Biochemist: The target is a DUF6841 domain-containing protein from an unclassified Pseudonocardia, with this sequence: MGSSTASTPVGEIERSVLATYATYLADFQRFDPDATAGHFVAPLCRVSKGDPGTFATDTEIRAWLAATWEGMAARRYGGASTTSRTVTVLDPRTVLLRARGTRHDLSGAPLEDFDVLYLLVRTDDRDPWRIAVVTSVDPAGVT

The starting binder is a 70-residue minibinder: SLEFKSPQQFAFYLLRESPKGDKEKLLKDLENFLKSQGKSEEKVEKLKEEFKKNPNNIPEFLKIFMKSFQ

Co-folded model of the target and the binder:
């Protein structure tokens, strides 16, 4: 399934980032903390509503994932629809991914919109992408 | 009456309800869900046994549960 002709390095990078994101979402949806945590770099920076935090270790990342699943369950989370994914390639090993969509409850009613920016990095062109920064943003707050 | 549109929805239900401690109710809910998904009696009993084996480790059970729908 590789390219049949020369493609731009940007297009191949974009494809690989989107494939990584799809795998990350599938691991998360399977409640697999080991596989899901493997998509992050430790230390991980997470920003939520302008409040930065760090998870220094894999153990802290896994605890954050467990808390995230529990919070989703408490809100009766039933699924999400991703409406757009935008990849901005900064260099061959540094990429921004912005994912937007809507979360729904078990009845299908909307719970919230999400707008998340990911900074993905890799150490080598053959290495898997990993998330170093995750930031929730709120563009509706800017007029 | 509870209806679940996917195994993922049932998984979140288990995660929400398990701290409340009614393990017998949850075991029955699991059985009903698995039957609604067309699982054979043999597979239903196997998953019920896995649930009983890990009553205080719901994340471990959920990995097994989700794999059964792959």
């Amino acid at each position: 399934m590789g390219s049949s002709t020369a493609s731009t390095p940007v297009g191949e990078i974009e494809r690989s980032v989107l494939a990584t994101y799809a795998t990350y979402l599938a691991d998360f949806q399977r409640f697999d903390p080991d596989a899901t945590a493997g998509h992050f770099v430790a230390p991980l920076c997470r920003v939520s509503k302008g409040d930065p935090g760090t998870f220094a270790t894999d153990t802290e990342i896994r605890a954050w994932l467990a808390a995230t699943w529990e919070g989703m369950a408490a809100r009766r989370y039933g699924g999400a629809s991703t409406t757009s994914r935008t990849v901005t390639v900064l260099d061959p090993r540094t990429v921004l991914l912005r994912a937007r969509g809507t979360r729904h409850d078990l009845s299908g009613a909307p719970l919230e919109d999400f707008d998340v920016l990911y900074l993905l990095v890799r150490t080598d062109d053959r290495d898997p992408w990993r998330i170093a920064v995750v930031t929730s943003v709120d563009p509706a707050g800017v007029t | 009456s509870l209806e679940f549109k996917s195994p993922q929805q049932f998984a979140f239900y288990l995660l929400r309800e398990s701290p409340k401690g009614d393990k017998e109710k949850l075991l029955k809910d699991l059985e009903n869900f698995l039957k609604s998904q067309g699982k054979s009696e043999e597979k239903v009993e196997k998953l019920k046994e896995e649930f009983k084996k890990n009553p205080n480790n719901i994340p471990e059970f959920l990995k097994i549960f989700m794999k059964s729908f792959q």

Where is the site?

Structural biologist: It takes in the target's helical residues F28, Q29, R30, A66, W69, E70, M72 and A73, strand residue G78, and loop residues F31, D32, R76, Y77 and L106. All structures and binding outcomes here are computed, and none is measured in an assay.

Biochemist: Take R16→I, in the binder's first helix. Does predicted binding drop?

Structural biologist: Yes, it drops. Neither the starting design nor this mutant docks reliably, so contacts cannot explain why.

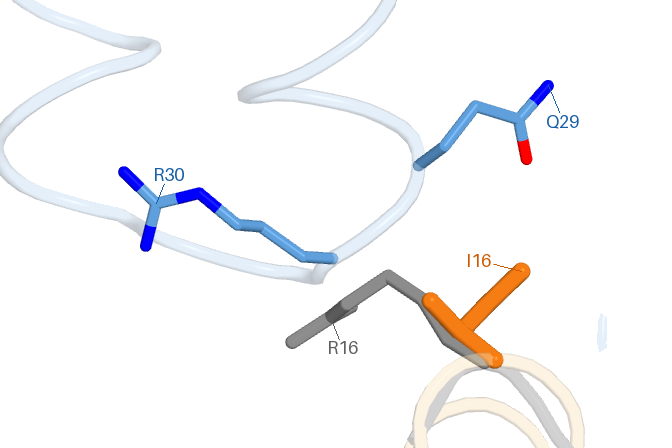
R16→I near target Q29 and R30, with the old binder laid onto the new pose; in close-ups, the old side chain is gray, the new one orange and target residues blue. The close-ups each come from a single predicted structure, whose polar contacts are dashed; a bond that most other predictions lack is treated as absent in the text.

Biochemist: Is the interaction likely to be reinforced by R16→E?

Structural biologist: No, likely undermined. Reversing the charge still gives no trustworthy pose, and the starting design remains the current lead.

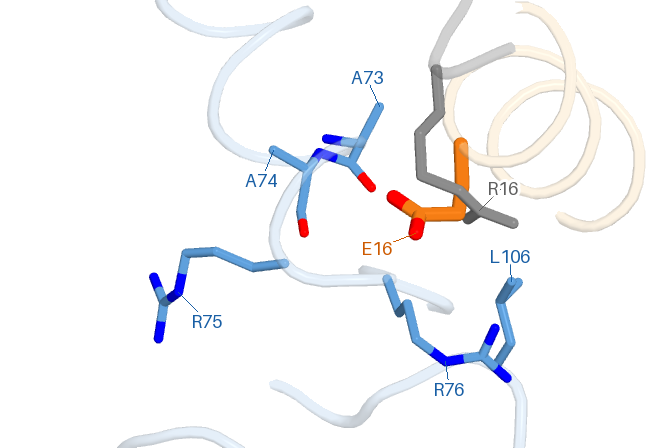
R16→E with target A73, A74, R75, R76 and L106.

Biochemist: How does L62→G, in the fourth helix, alter the interaction?

Structural biologist: It is predicted to diminish. Glycine removes a hydrophobic side chain and may loosen the helix, but the docking is too uncertain to tell.

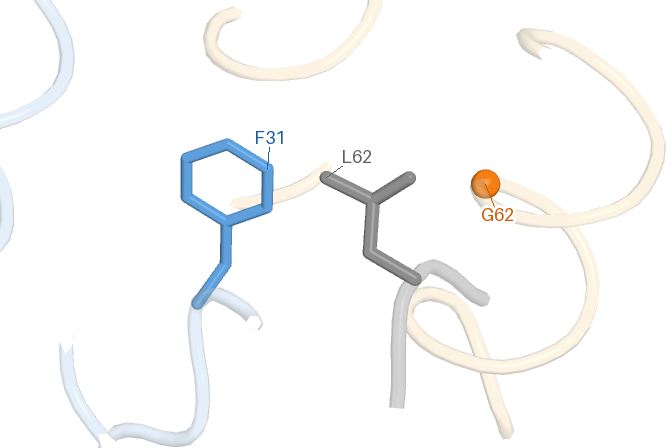
L62→G with target F31.

Biochemist: Consider F12→L, in the first helix. Does modelled binding fall?

Structural biologist: Yes, it falls. A smaller aliphatic group replaces the ring, again with no dependable pose to interpret.

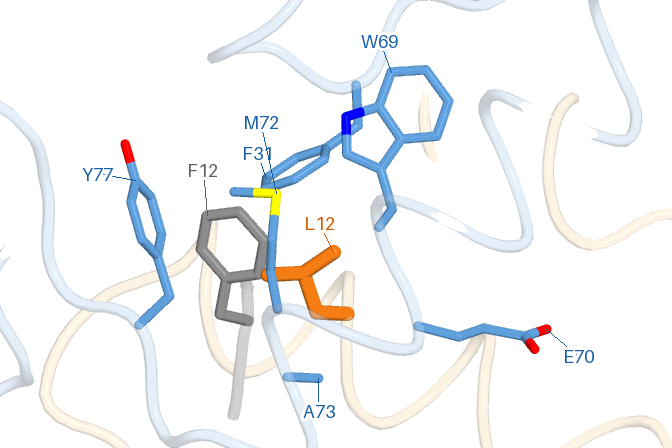
F12→L with target F31, W69, M72, A73 and Y77.

Biochemist: Is L2→I + P59→F likely to strengthen the interaction?

Structural biologist: Yes, likely by a large margin, and a credible pose emerges. Binder F59, in the fourth helix, lies against target F31, A66 and W69, a hydrophobic patch suited to an aromatic ring. Binder I2, in a loop, makes no consistent contact. That points toward F59, but neither replacement is tested alone. Both carry forward in the current lead.

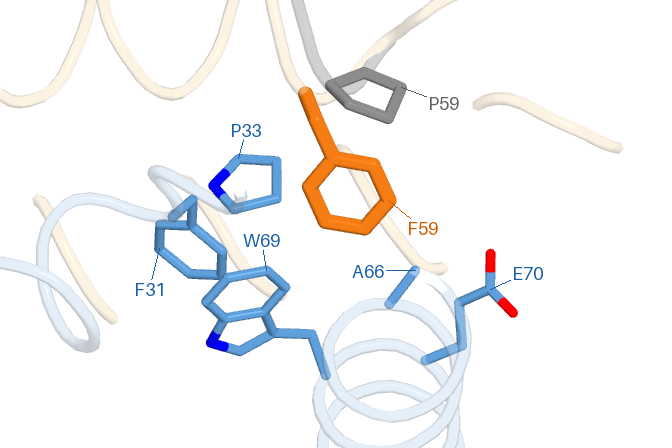
P59→F with target F31, P33, A66, W69 and E70.

Biochemist: What does Q9→L, in the first helix, do to the interaction?

Structural biologist: It leaves predicted binding about the same. Glutamine hydrogen-bonds to the backbone of target G78 and rests against G78 and L106. Leucine keeps only the packing, so the bond seems dispensable, or offset by hydrophobic contact. Q9 stays.

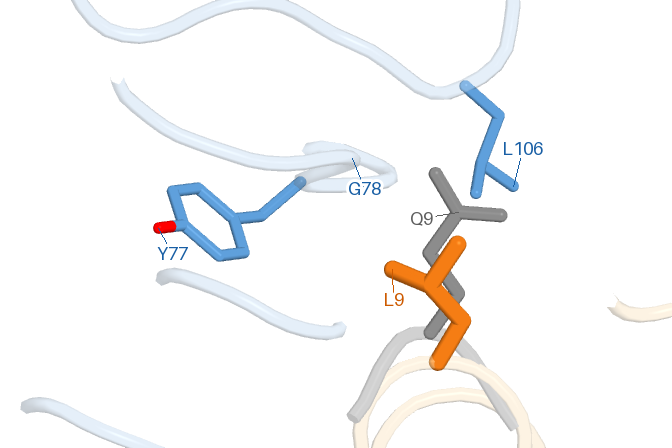
Q9→L with target Y77, G78 and L106.

Biochemist: With L15→Y, in the same helix, does computed binding drop?

Structural biologist: Yes, steeply. Leucine nestles against target W69, E70 and A73, whereas the tyrosine mutant has no reliable pose. A bulky ring probably fits that space poorly.

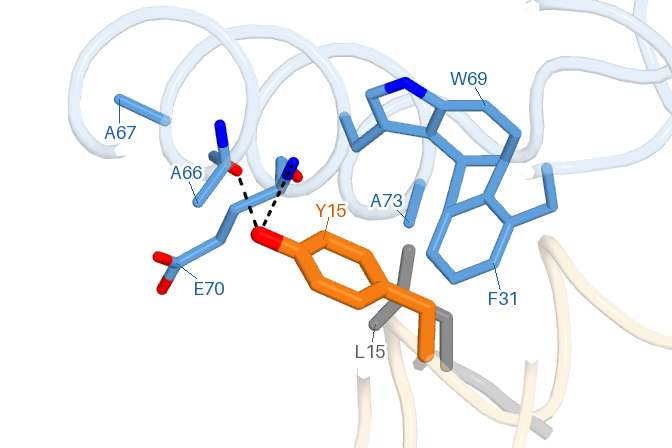
L15→Y with target F31, W69, E70 and A73.

Biochemist: Is A11→G, also in that helix, likely to reinforce the interaction?

Structural biologist: Yes, likely reinforced. Alanine presses on target F31, while glycine only grazes it. Losing the methyl may let the helix settle better, though the contacts alone don't explain the gain. G11 joins the current lead.

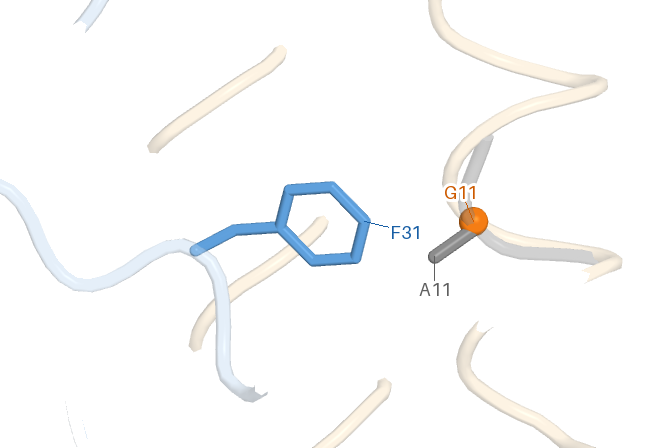
A11→G with target F31.

Biochemist: How does R16→G change the interaction?

Structural biologist: It is predicted to enhance it. Arginine leans on target A73 and R76, putting two positive charges close together. Glycine removes that pairing and just brushes A73. Binder E17 gains a salt bridge to target R76, binder Y13 reaches L106, and binder F59 reaches E70, while binder Q8 leaves F31.

Isoleucine and glutamate also remove the positive charge, yet fare worse in the starting design, so making room may matter too. The current lead takes G16.

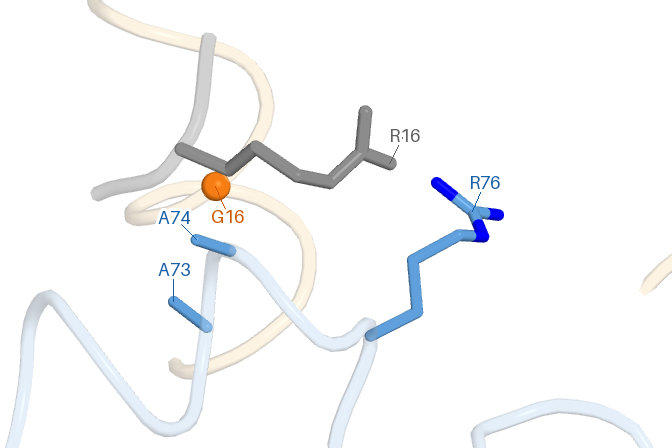
R16→G with target A73, A74 and R76.

Biochemist: Consider Y13→D, in the first helix. Does predicted binding decline?

Structural biologist: Yes, sharply. Tyrosine sits against target L106, and with aspartate the pose becomes uncertain. A short, charged side chain is presumably a poor partner for that leucine.

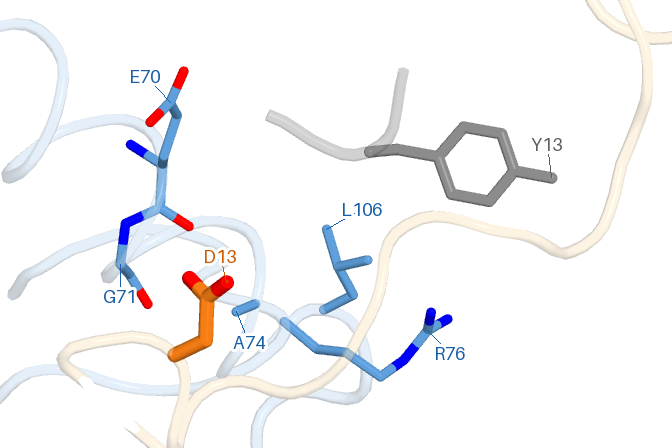
Y13→D laid onto the earlier design's pose, with target E70, R76 and L106.

Biochemist: Is K63→L, in the fourth helix, likely to strengthen the interaction?

Structural biologist: No, likely left as is. Lysine skims target R30 and D32, and leucine packs against D32. An acidic neighbor probably offers leucine little reward. K63 stays.

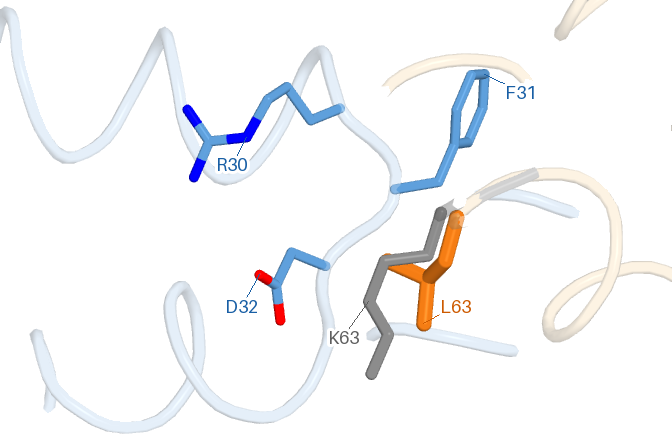
K63→L with target R30, F31 and D32.

Biochemist: How does Y13→E affect the interaction?

Structural biologist: It is greatly diminished in the prediction. Tyrosine's contact with target L106 again gives way to uncertain docking. Glutamate's extra length doesn't help, suggesting that the trouble is the negative charge, the missing ring, or both.

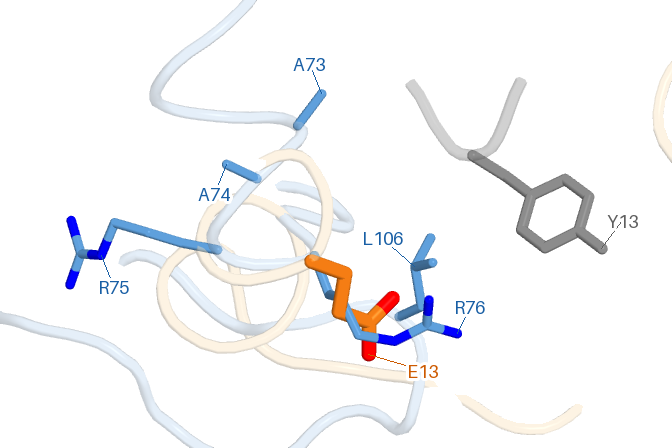
Y13→E laid onto the earlier design's pose, with target A73, R76 and L106.

Biochemist: Take G16→F. Does modelled binding drop?

Structural biologist: Yes, a long way. Glycine hardly meets target A73, while phenylalanine contacts A73, A74 and R76. The added contact may come at the cost of crowding the helix, which fits glycine being the only favorable replacement tried here.

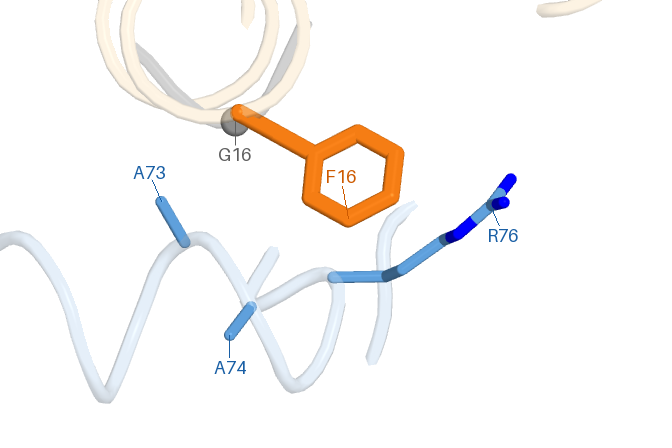
G16→F with target A73, A74 and R76.

Biochemist: Is the interaction likely to be reinforced by F59→Y?

Structural biologist: No, likely about unchanged. Both rings lie against target A66, W69 and E70. Tyrosine adds hydrogen bonds to E70 and the backbone of A66, but these may only repay the cost of taking its hydroxyl out of water. F59 stays.

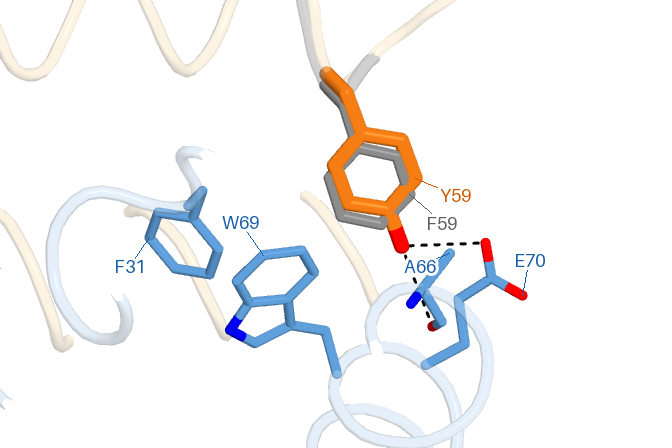
F59→Y with target F31, A66, W69 and E70.

Biochemist: What does E17→I, in the first helix, do to the interaction?

Structural biologist: It is predicted to weaken it. Glutamate forms a salt bridge with target R76, while isoleucine finds no lasting contact. The lost charge pair is the likely cause.

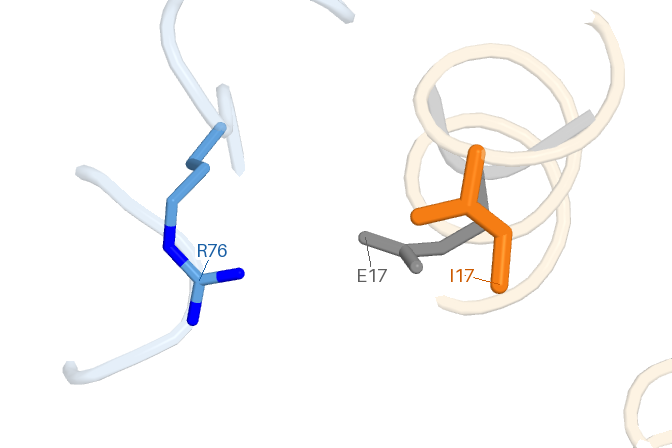
E17→I with target R76.

Biochemist: With L15→F, does computed binding fall?

Structural biologist: Yes, heavily. Like leucine, phenylalanine touches target W69 and A73, but it trades E70 for F31. Binder Q9 loses its hydrogen bond to G78 and its contact with L106, and binder F59 loses E70. The ring seems to shift the binder, so bulk could explain both aromatic results at this position.

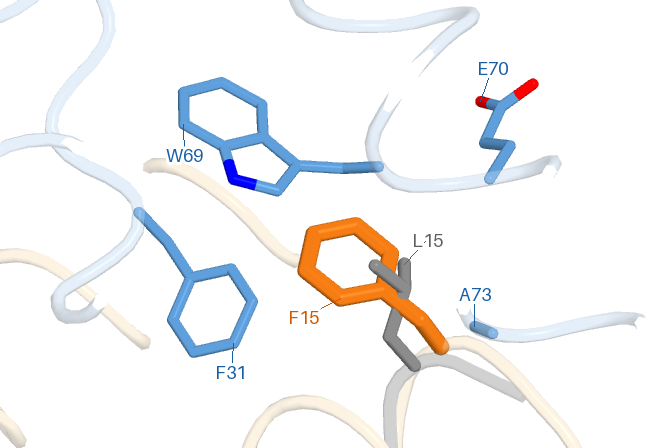
L15→F with target F31, W69, E70 and A73.

Biochemist: Which design is best overall?

Structural biologist: The one carrying L2→I + A11→G + R16→G + P59→F, with a confidently modelled interface and far better predicted binding than the start: SIEFKSPQQFGFYLLGESPKGDKEKLLKDLENFLKSQGKSEEKVEKLKEEFKKNPNNIFEFLKIFMKSFQ

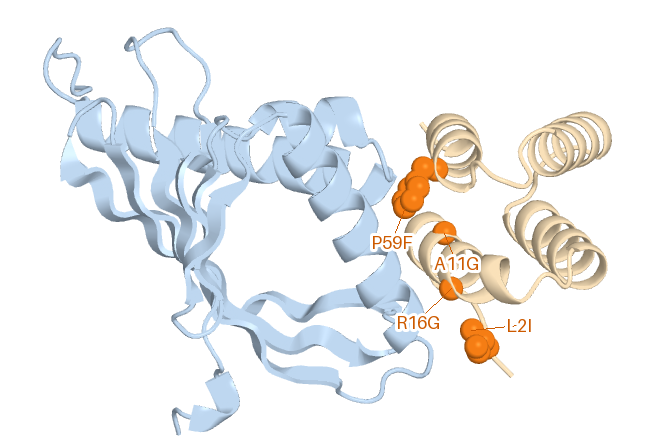
The whole final complex, with the target pale blue, the binder pale orange and side chains that differ from the start as orange spheres.

Biochemist: What does this target want from a binder?

Structural biologist: The predictions favor a hydrophobic face built from the binder's first and fourth helices. Binder F12 lies against target F31, W69, M72, A73 and Y77, with L15 beside it on W69, E70 and A73. Position 59 takes phenylalanine or tyrosine against A66, W69 and E70. Binder L62 and M66 cover target F31, though M66 is never varied.

Around that core, they favor tyrosine at binder position 13 against target L106, glutamate at 17 to pair with R76, and glycine at 11 and 16, where the binder passes close to F31 and A73. Positions 9 and 63 tolerate leucine without benefit.

They disfavor aromatic rings at 15, acids at 13, bulk at 16 and loss of the salt bridge at 17. Trimming F12 or L62 also looks unfavorable, though that evidence comes from designs without a reliable pose.